Researcher: The target is the disulfide bond formation protein DsbA from Alphaproteobacteria.

Target sequence: MIEYSSLTCPHCRQFHTEILPKIKKNYIDTGKVKLIYRDFPFDQLGLLATVMARCAPLKRYFGFIDVLFQKQADWSRSQDPFGELSRIGKLGGLNPSDFDACLKNQELIDGLVEKRLEGQKKFDVNATPTFIIDGDHKIVGSQPYEEFEKVFSQKAK

Starting binder: DDDDLEKEFGLDEIEREYESLSSGLEHKVMLFFLQVRMIILEEKYKRRDDDDDDERRRRIERRAREARRSQRELMREIREWRRRQ

The two are predicted to dock like this:
């Protein structure tokens, strides 16, 4: 399953905190489903948060994704969202100077935006979260767990 | 072409003001830079999709007005902050 997700999207947070744990237990950890997470930043704040997560070593990327969703209201609604993201990065081992250097990395920023635009064109993705299952089934939004289970059970056959 | 769009969105005017700002204002300027960069890349990508020239022109004009509003608000904050220094 491919997930197109934005760190500033409340429905993406809901999926990751409320629905994904059930899918993980029943389908991912059992080897029945592979989750592919695709960055889909559609606003400047979402792009900034994505840069922070991608600036860290790859092994820490999903740890940052989890924290950023858990604390979404705290950093995204702050009077200084940049400062809050820098603080979260520092607590996760990303020095503020390394974060600043990543923001000057034009290739990284351009690559993230271009990958979003490519995914948007390939699968007609216009909202987050959007899920592509086996290349041909699309789920749009943070649907109930049972909607994912129906699709997974059908594909398993 | 990037330079022309950057001027249309008012990025060059903000760049000239980006010196010895408070931390909060530096963060707002960075977010504006990201906003402009996203717009530029999105417009470049749409040109590959055989966009109608009139639709492209109208879309760029709309996005320029939106970016200029953000730029004017930020410039007012910077000038007010500098006046207090």
């Amino acid at each position: 399953m491919i997930e197109y997700s934005s760190l500033t999207c409340p429905h993406c947070r809901q999926f990751h905190t409320e629905i994904l744990p059930k899918i993980k237990k029943n389908y991912i950890d059992t080897g029945k489903v592979k989750l592919i997470y695709r960055d889909f930043p559609f606003d400047q704040l979402g792009l900034l948060a994505t840069v922070m997560a991608r600036c860290a070593p790859l092994k820490r990327y999903f740890g940052f994704i989890d924290v950023l969703f858990q604390k979404q209201a705290d950093w995204s609604r702050s009077q200084d969202p940049f400062g809050e993201l820098s603080r979260i990065g520092k607590l996760g081992g990303l020095n503020p100077s390394d974060f600043d250097a990543c923001l000057k990395n034009q290739e990284l920023i351009d690559g993230l935006v271009e990958k979003r635009l490519e995914g948007q064109k390939k699968f007609d993705v216009n909202a987050t979260p959007t899920f592509i299952i086996d290349g041909d089934h699309k789920i749009v939004g943070s649907q109930p767990y049972e909607e994912f289970e129906k699709v997974f059970s059908q594909k398993a056959k | 072409d990037d330079d022309d769009l950057e001027k249309e969105f008012g990025l060059d005017e903000i760049e000239r003001e980006y010196e010895s700002l408070s931390s909060g204002l530096e963060h707002k300027v960075m977010l504006f830079f990201l906003q402009v960069r996203m717009i530029i890349l999105e417009e470049k990508y749409k040109r590959r999709d055989d966009d109608d020239d009139d639709e492209r022109r109208r879309r760029i004009e709309r996005r320029a007005r939106e970016a200029r509003r953000s730029q004017r608000e930020l410039m007012r904050e910077i000038r007010e902050w500098r006046r207090r220094q």

Modeller: All structures and outcomes here are computed predictions, not assay results.

Researcher: Predict the consequence of the binder mutations L34H and M38V for target engagement.

Modeller: Probably far weaker engagement, with no reliable pose. In the parent sequence, Leu34 rests against target Gln44, Leu48 and Ile109, and Met38 against target Phe42, Asp43, Gln44 and Leu47. Histidine brings polarity to a greasy patch and valine shortens the reach, so either could be responsible.

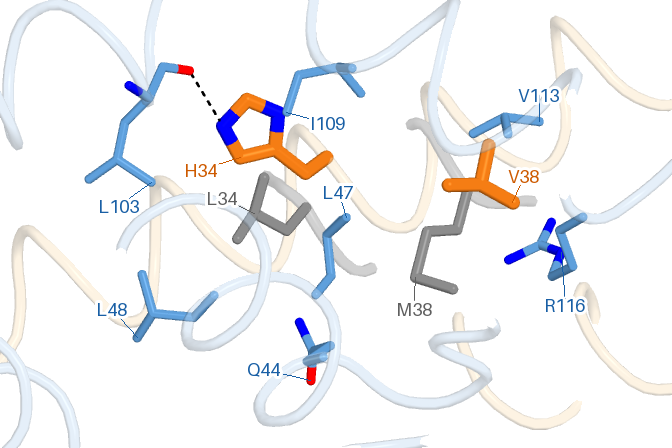
L34H and M38V near target Gln44, Leu47, Leu48 and Ile109, with old side chains gray, new ones orange and target residues blue. Throughout, dashed lines are the polar contacts of just the one model drawn; only those that persist from model to model count as bonds in the text.

Researcher: Do L34K and Y45H weaken the interaction?

Modeller: Yes, severely; the prediction finds no dependable pose. Lysine would put a charge against target Leu48 and Ile109. Histidine offers a smaller, more polar ring where binder Tyr45 lies across target Leu117, Glu118 and Lys121.

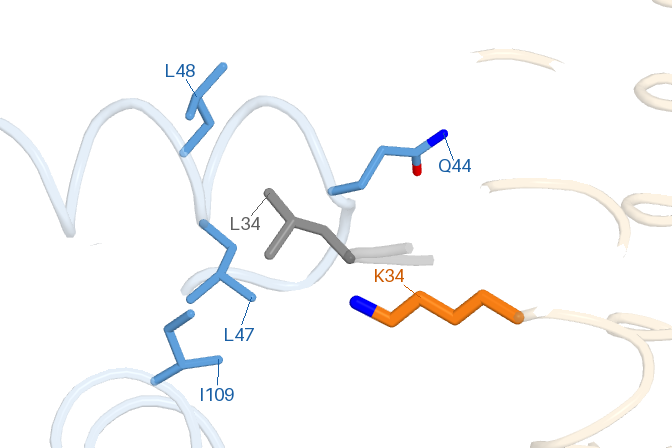
L34K overlaid on the parent's pose, near target Leu47, Leu48 and Ile109.

Researcher: Would you expect E55D and R59E to help?

Modeller: Yes, they should help, and this mutant becomes the parent sequence. Neither position, in the binder's fourth helix, holds a steady contact before or after. Nearby, binder Arg63 gains a hydrogen bond to the backbone of target Phe42, despite approaching the like-charged target Arg116. Binder Asp49 now packs against target Lys121, while Tyr45 loses that contact. The benefit may come indirectly, from how the helices settle.

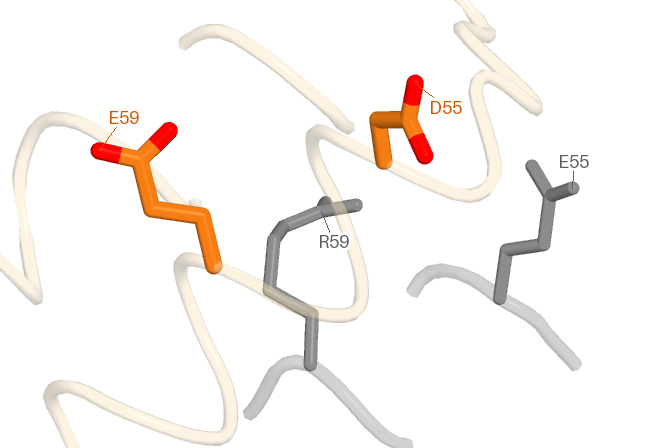
E55D and R59E, with the old binder overlaid on the new pose and no target residue close enough to draw.

Researcher: Does the E42K, Y45F mutant bind more tightly or more loosely than the parent sequence?

Modeller: Far more loosely, by prediction, with no credible pose. Binder Glu42 forms a salt bridge with target Arg116 and touches Leu117, so lysine would turn attraction into repulsion. Phenylalanine keeps the ring that covers target Leu117 and Glu118. The charge reversal is the likelier cause, though it is not isolated.

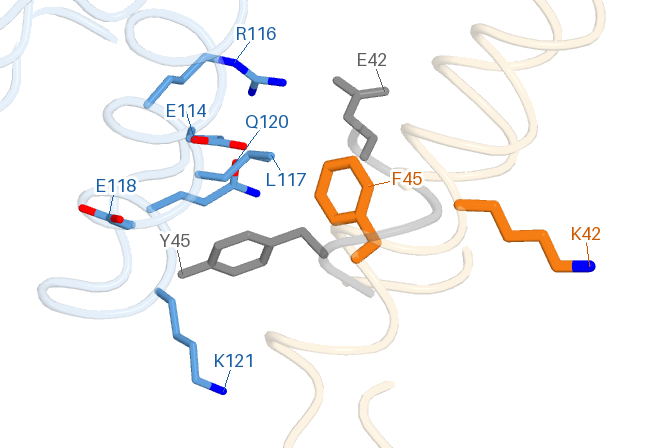
E42K and Y45F overlaid on the parent's pose, near target Arg116, Leu117 and Glu118.

Researcher: What do you predict for L34D with E42K?

Modeller: Probably much weaker engagement, and the pose is unresolved. Binder Leu34 now sits among target Leu47, Leu48 and Ile109, where aspartate would shed water without finding a compensating charge. Lys42 again removes the acid that pairs with target Arg116.

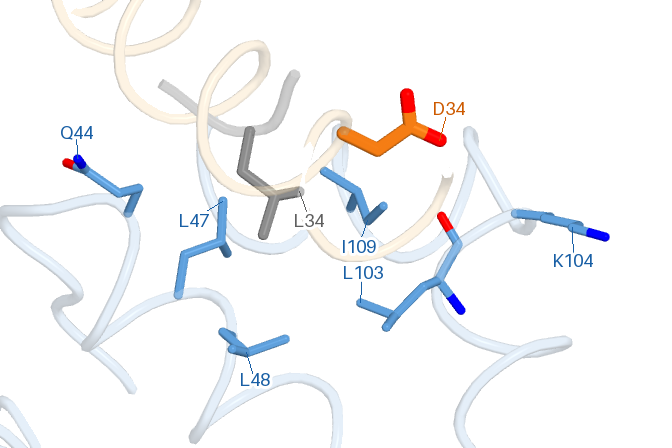
L34D overlaid on the parent's pose, near target Leu47, Leu48 and Ile109.

Researcher: Do H27E and Y45R weaken the interaction?

Modeller: Yes, the predicted loss is large, leaving no trustworthy pose. Binder His27 hydrogen-bonds to target Asp80 and leans on Phe82; glutamate would set acid against acid. Arginine at 45 could in principle pair with target Glu118, but gives up the aromatic ring over Leu117.

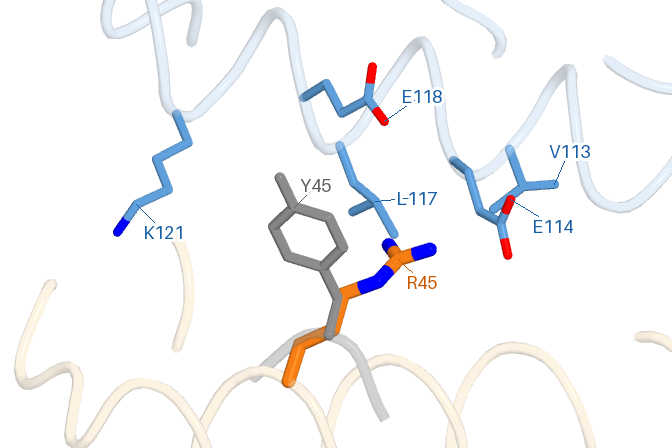
Y45R overlaid on the parent's pose, near target Leu117, Glu118 and Lys121.

Researcher: Would you expect L34D and R56H to help?

Modeller: No, they should hinder engagement badly, and no convincing pose emerges. Binder Arg56 only grazes target Leu117, so suspicion falls mainly on the charge that Asp34 brings to the target's hydrophobic patch.

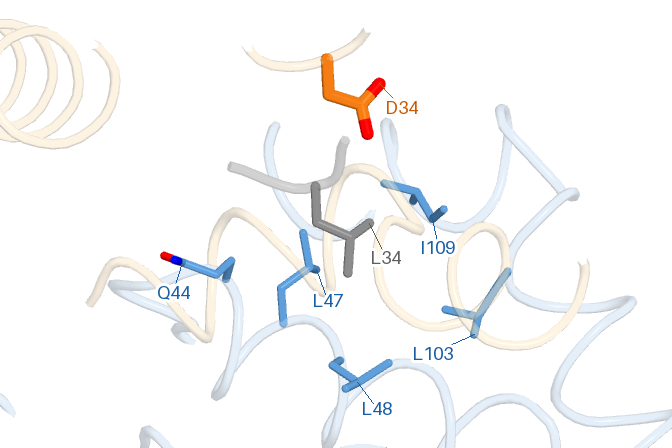
L34D overlaid on the parent's pose, beside target Leu47, Leu48 and Ile109.

Researcher: Is binding tighter or looser with L31Y and L34D?

Modeller: Much looser in the prediction, with no settled pose. Binder Leu31, one helical turn from Leu34, fits against target Gln44 and Leu48. Tyrosine might crowd that spot, but every mutant carrying Asp34 has fared this poorly, so its own effect is hidden.

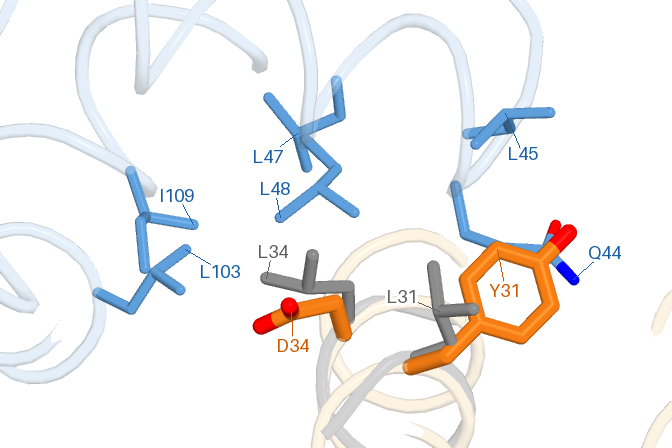
L31Y and L34D overlaid on the parent's pose, near target Gln44, Leu45, Leu48 and Ile109.

Researcher: Predict the consequence of L34V and Y45R.

Modeller: Probably far weaker engagement, without a reliable pose. Valine stays hydrophobic, but is shorter, less suited to a helix and may not reach target Leu47, Leu48 and Ile109. Arg45 also removes the ring from target Leu117, so valine cannot be judged alone.

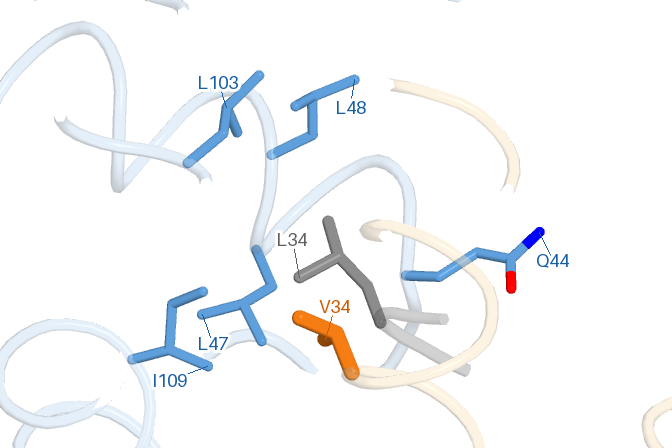
L34V near target Leu47, Leu48 and Ile109.

Researcher: Do F9L, M30Q and A64R weaken the interaction?

Modeller: No, the predicted interaction tightens, and all three join the parent sequence. Binder Met30 touches target Phe82 and Leu103; glutamine keeps only Phe82, so this position evidently tolerates a polar side chain. Binder positions 9 and 64 have no lasting contact either way. The contacts do not explain the gain.

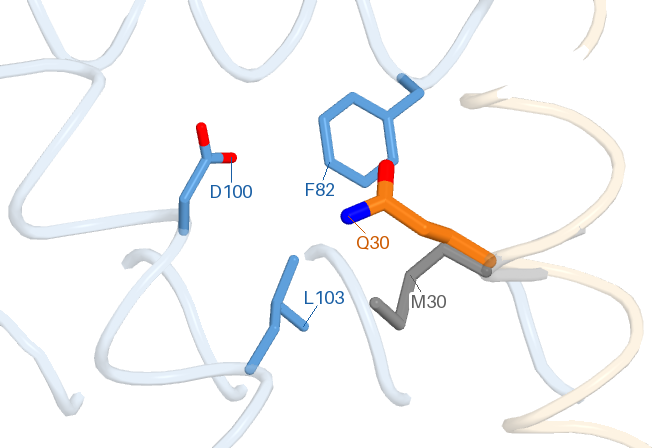
M30Q near target Phe82, Asp100 and Leu103.

Researcher: Would you expect E6R and S20G to help?

Modeller: Yes, they should help, and both are carried forward. Binder position 6 is in the first helix and 20 is in a loop, neither in steady contact before or after. Arginine might balance the binder's acidic start and glycine might ease a turn, but that is conjecture.

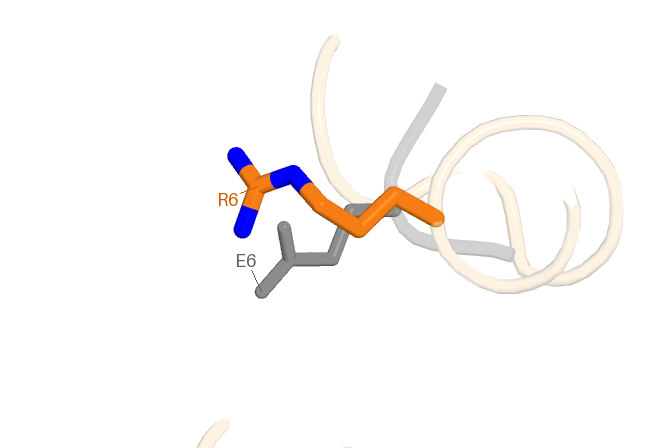
E6R, with no target residue close enough to draw.

Researcher: Does the E42Q, E43V, Y45A mutant bind more tightly or more loosely?

Modeller: More loosely, as modelled. Neutral Gln42 loses the salt bridge to target Arg116 and the contact with Leu117. Ala45 merely brushes target Leu117 and Gln120, whereas tyrosine covers Leu117 and Glu118. Binder position 43 stays out of contact. Packing also slips farther away, with binder His27, Leu31 and Arg37 losing it against target Asp80, Leu45 and Gln106, respectively.

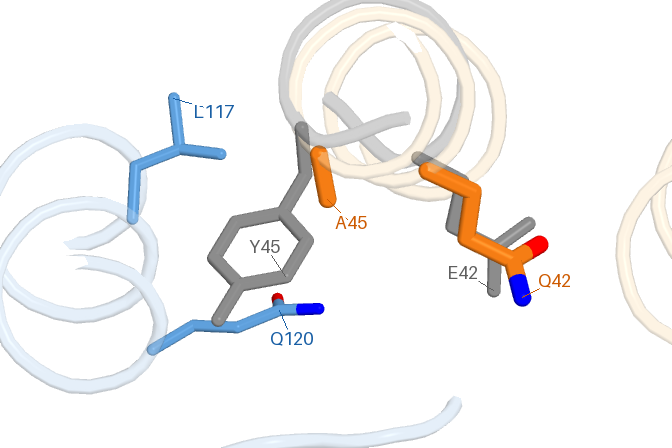
E42Q and Y45A near target Leu117 and Gln120, with the old binder overlaid on the new pose.

Researcher: What do you predict for L41N and R63W?

Modeller: Probably much weaker engagement, in a shifted pose. Binder Leu41 packs against target Asp110 and Val113, while the more polar asparagine keeps only Val113. Trp63 hardly meets target Phe42 and lacks arginine's hydrogen bond to its backbone. Binder His27 also lets go of target Asp80, and Arg37 stops packing against target Gln106.

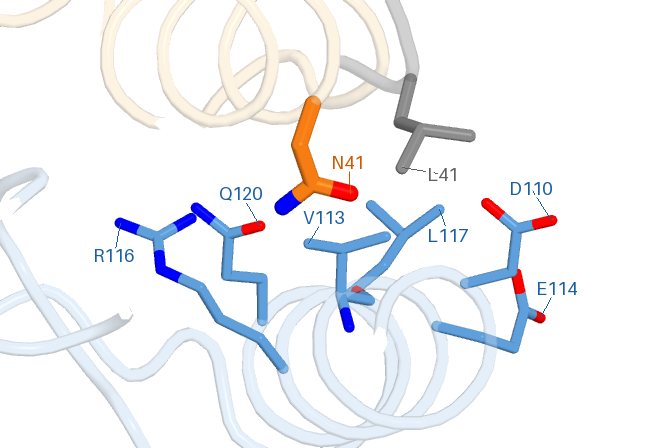
L41N near target Asp110, Val113 and Leu117.

Researcher: Do E43V and D50N weaken the interaction?

Modeller: No, the predicted interaction is essentially unaffected, and the parent sequence stays. Neither binder position, 43 in the third helix or 50 in the following loop, contacts the target steadily. This suggests that the earlier loss with E43V came from its companions, E42Q and Y45A.

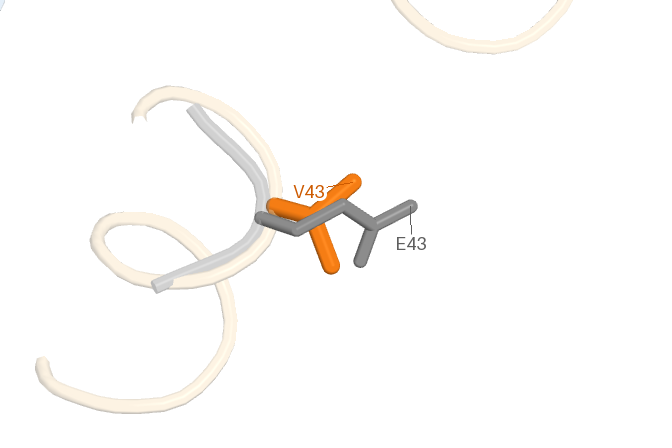
E43V, with no target residue close enough to draw.

Researcher: Would you expect L34E, Y45R and D49N to help?

Modeller: No, they should hinder engagement greatly, with no dependable pose. Glu34 puts a charge among target Leu47, Leu48 and Ile109, Arg45 removes the ring from target Leu117, and Asn49 cannot form aspartate's salt bridge with target Lys121. Any of these could contribute.

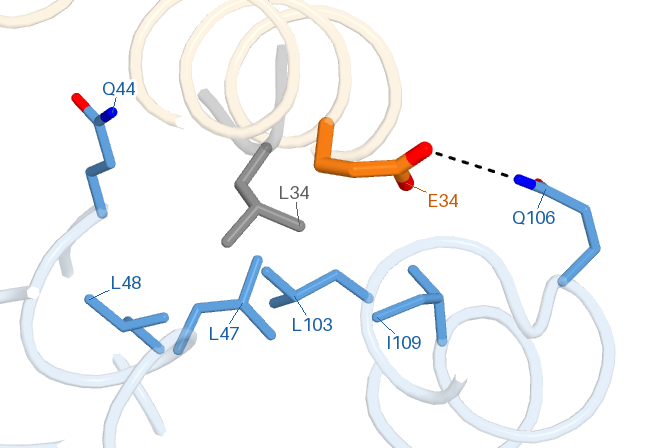
L34E near target Leu47, Leu48 and Ile109.

Researcher: Is binding tighter or looser with H27R, Q30L and M38I?

Modeller: Far looser, by prediction, and the pose moves. Arg27 keeps target Phe82 but loses Asp80, despite their opposite charges. Leu30 trades target Phe82 for Leu103. Ile38 keeps target Asp43 and Leu47 but loses Gln44, and binder Leu31 comes away from target Gln44, Leu45 and Leu48. Like valine, isoleucine branches near the backbone and may fit less well than flexible methionine.

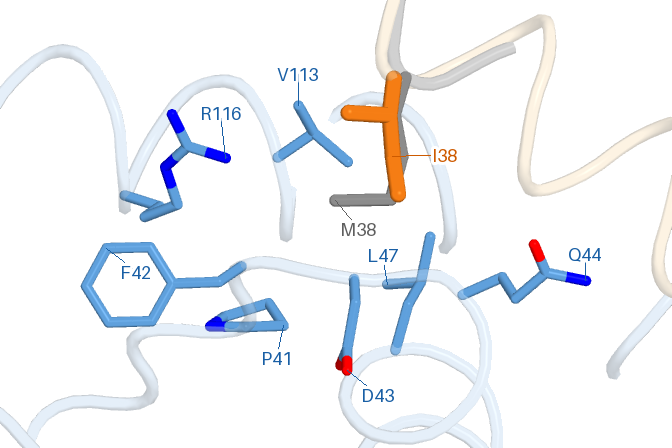
M38I near target Asp43, Gln44 and Leu47.

Researcher: Predict the consequence of D3E and K7R.

Modeller: Probably no real change in engagement, so neither is kept. Both preserve charge in the binder's first helix, without steady target contact. Binder Tyr45 regains packing against target Lys121, to no evident benefit.

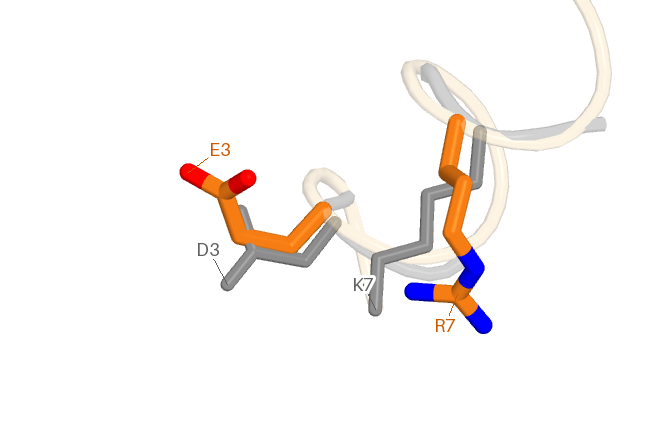
D3E and K7R, with no target residue close enough to draw.

Researcher: Which design is best overall?

Modeller: The one carrying E6R, F9L, S20G, M30Q, E55D, R59E and A64R. It has a confidently modelled interface and is predicted to bind far better than the starting binder.

Final sequence: DDDDLRKELGLDEIEREYEGLSSGLEHKVQLFFLQVRMIILEEKYKRRDDDDDDDRRREIERRRREARRSQRELMREIREWRRRQ

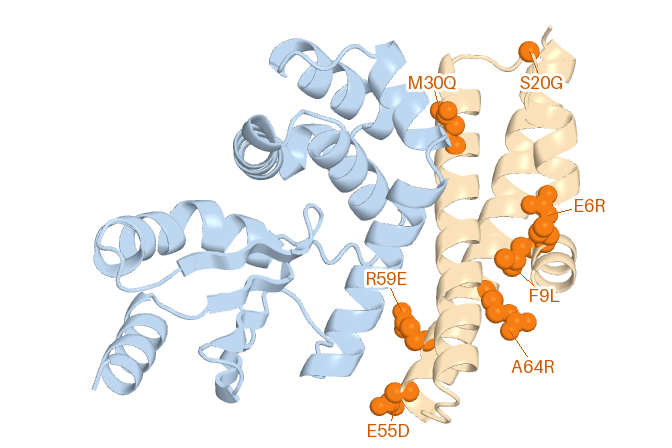
The final complex, with the target pale blue, the binder pale orange and side chains that differ from the start as orange spheres.

Researcher: What does this target want from a binder?

Modeller: The predictions favor a helix with a hydrophobic middle. Binder Leu31, Leu34 and Met38 cover the patch around target Gln44, Leu47, Leu48 and Ile109, Leu41 meets target Val113, and aromatic Tyr45 lies over target Leu117.

They also favor matched polar partners: binder His27 with target Asp80, Arg37 with target Asp110, Glu42 with target Arg116, Asp49 with target Lys121, and Arg63 with the backbone of target Phe42.

They disfavor polar or shorter side chains at binder positions 34 and 41, valine or isoleucine at 38, and losing the acid at 42 or the tyrosine at 45. Mutations always come in groups here, so these individual preferences are inferences. The predicted gains come from keeping that core intact while changing its edge and positions outside the interface.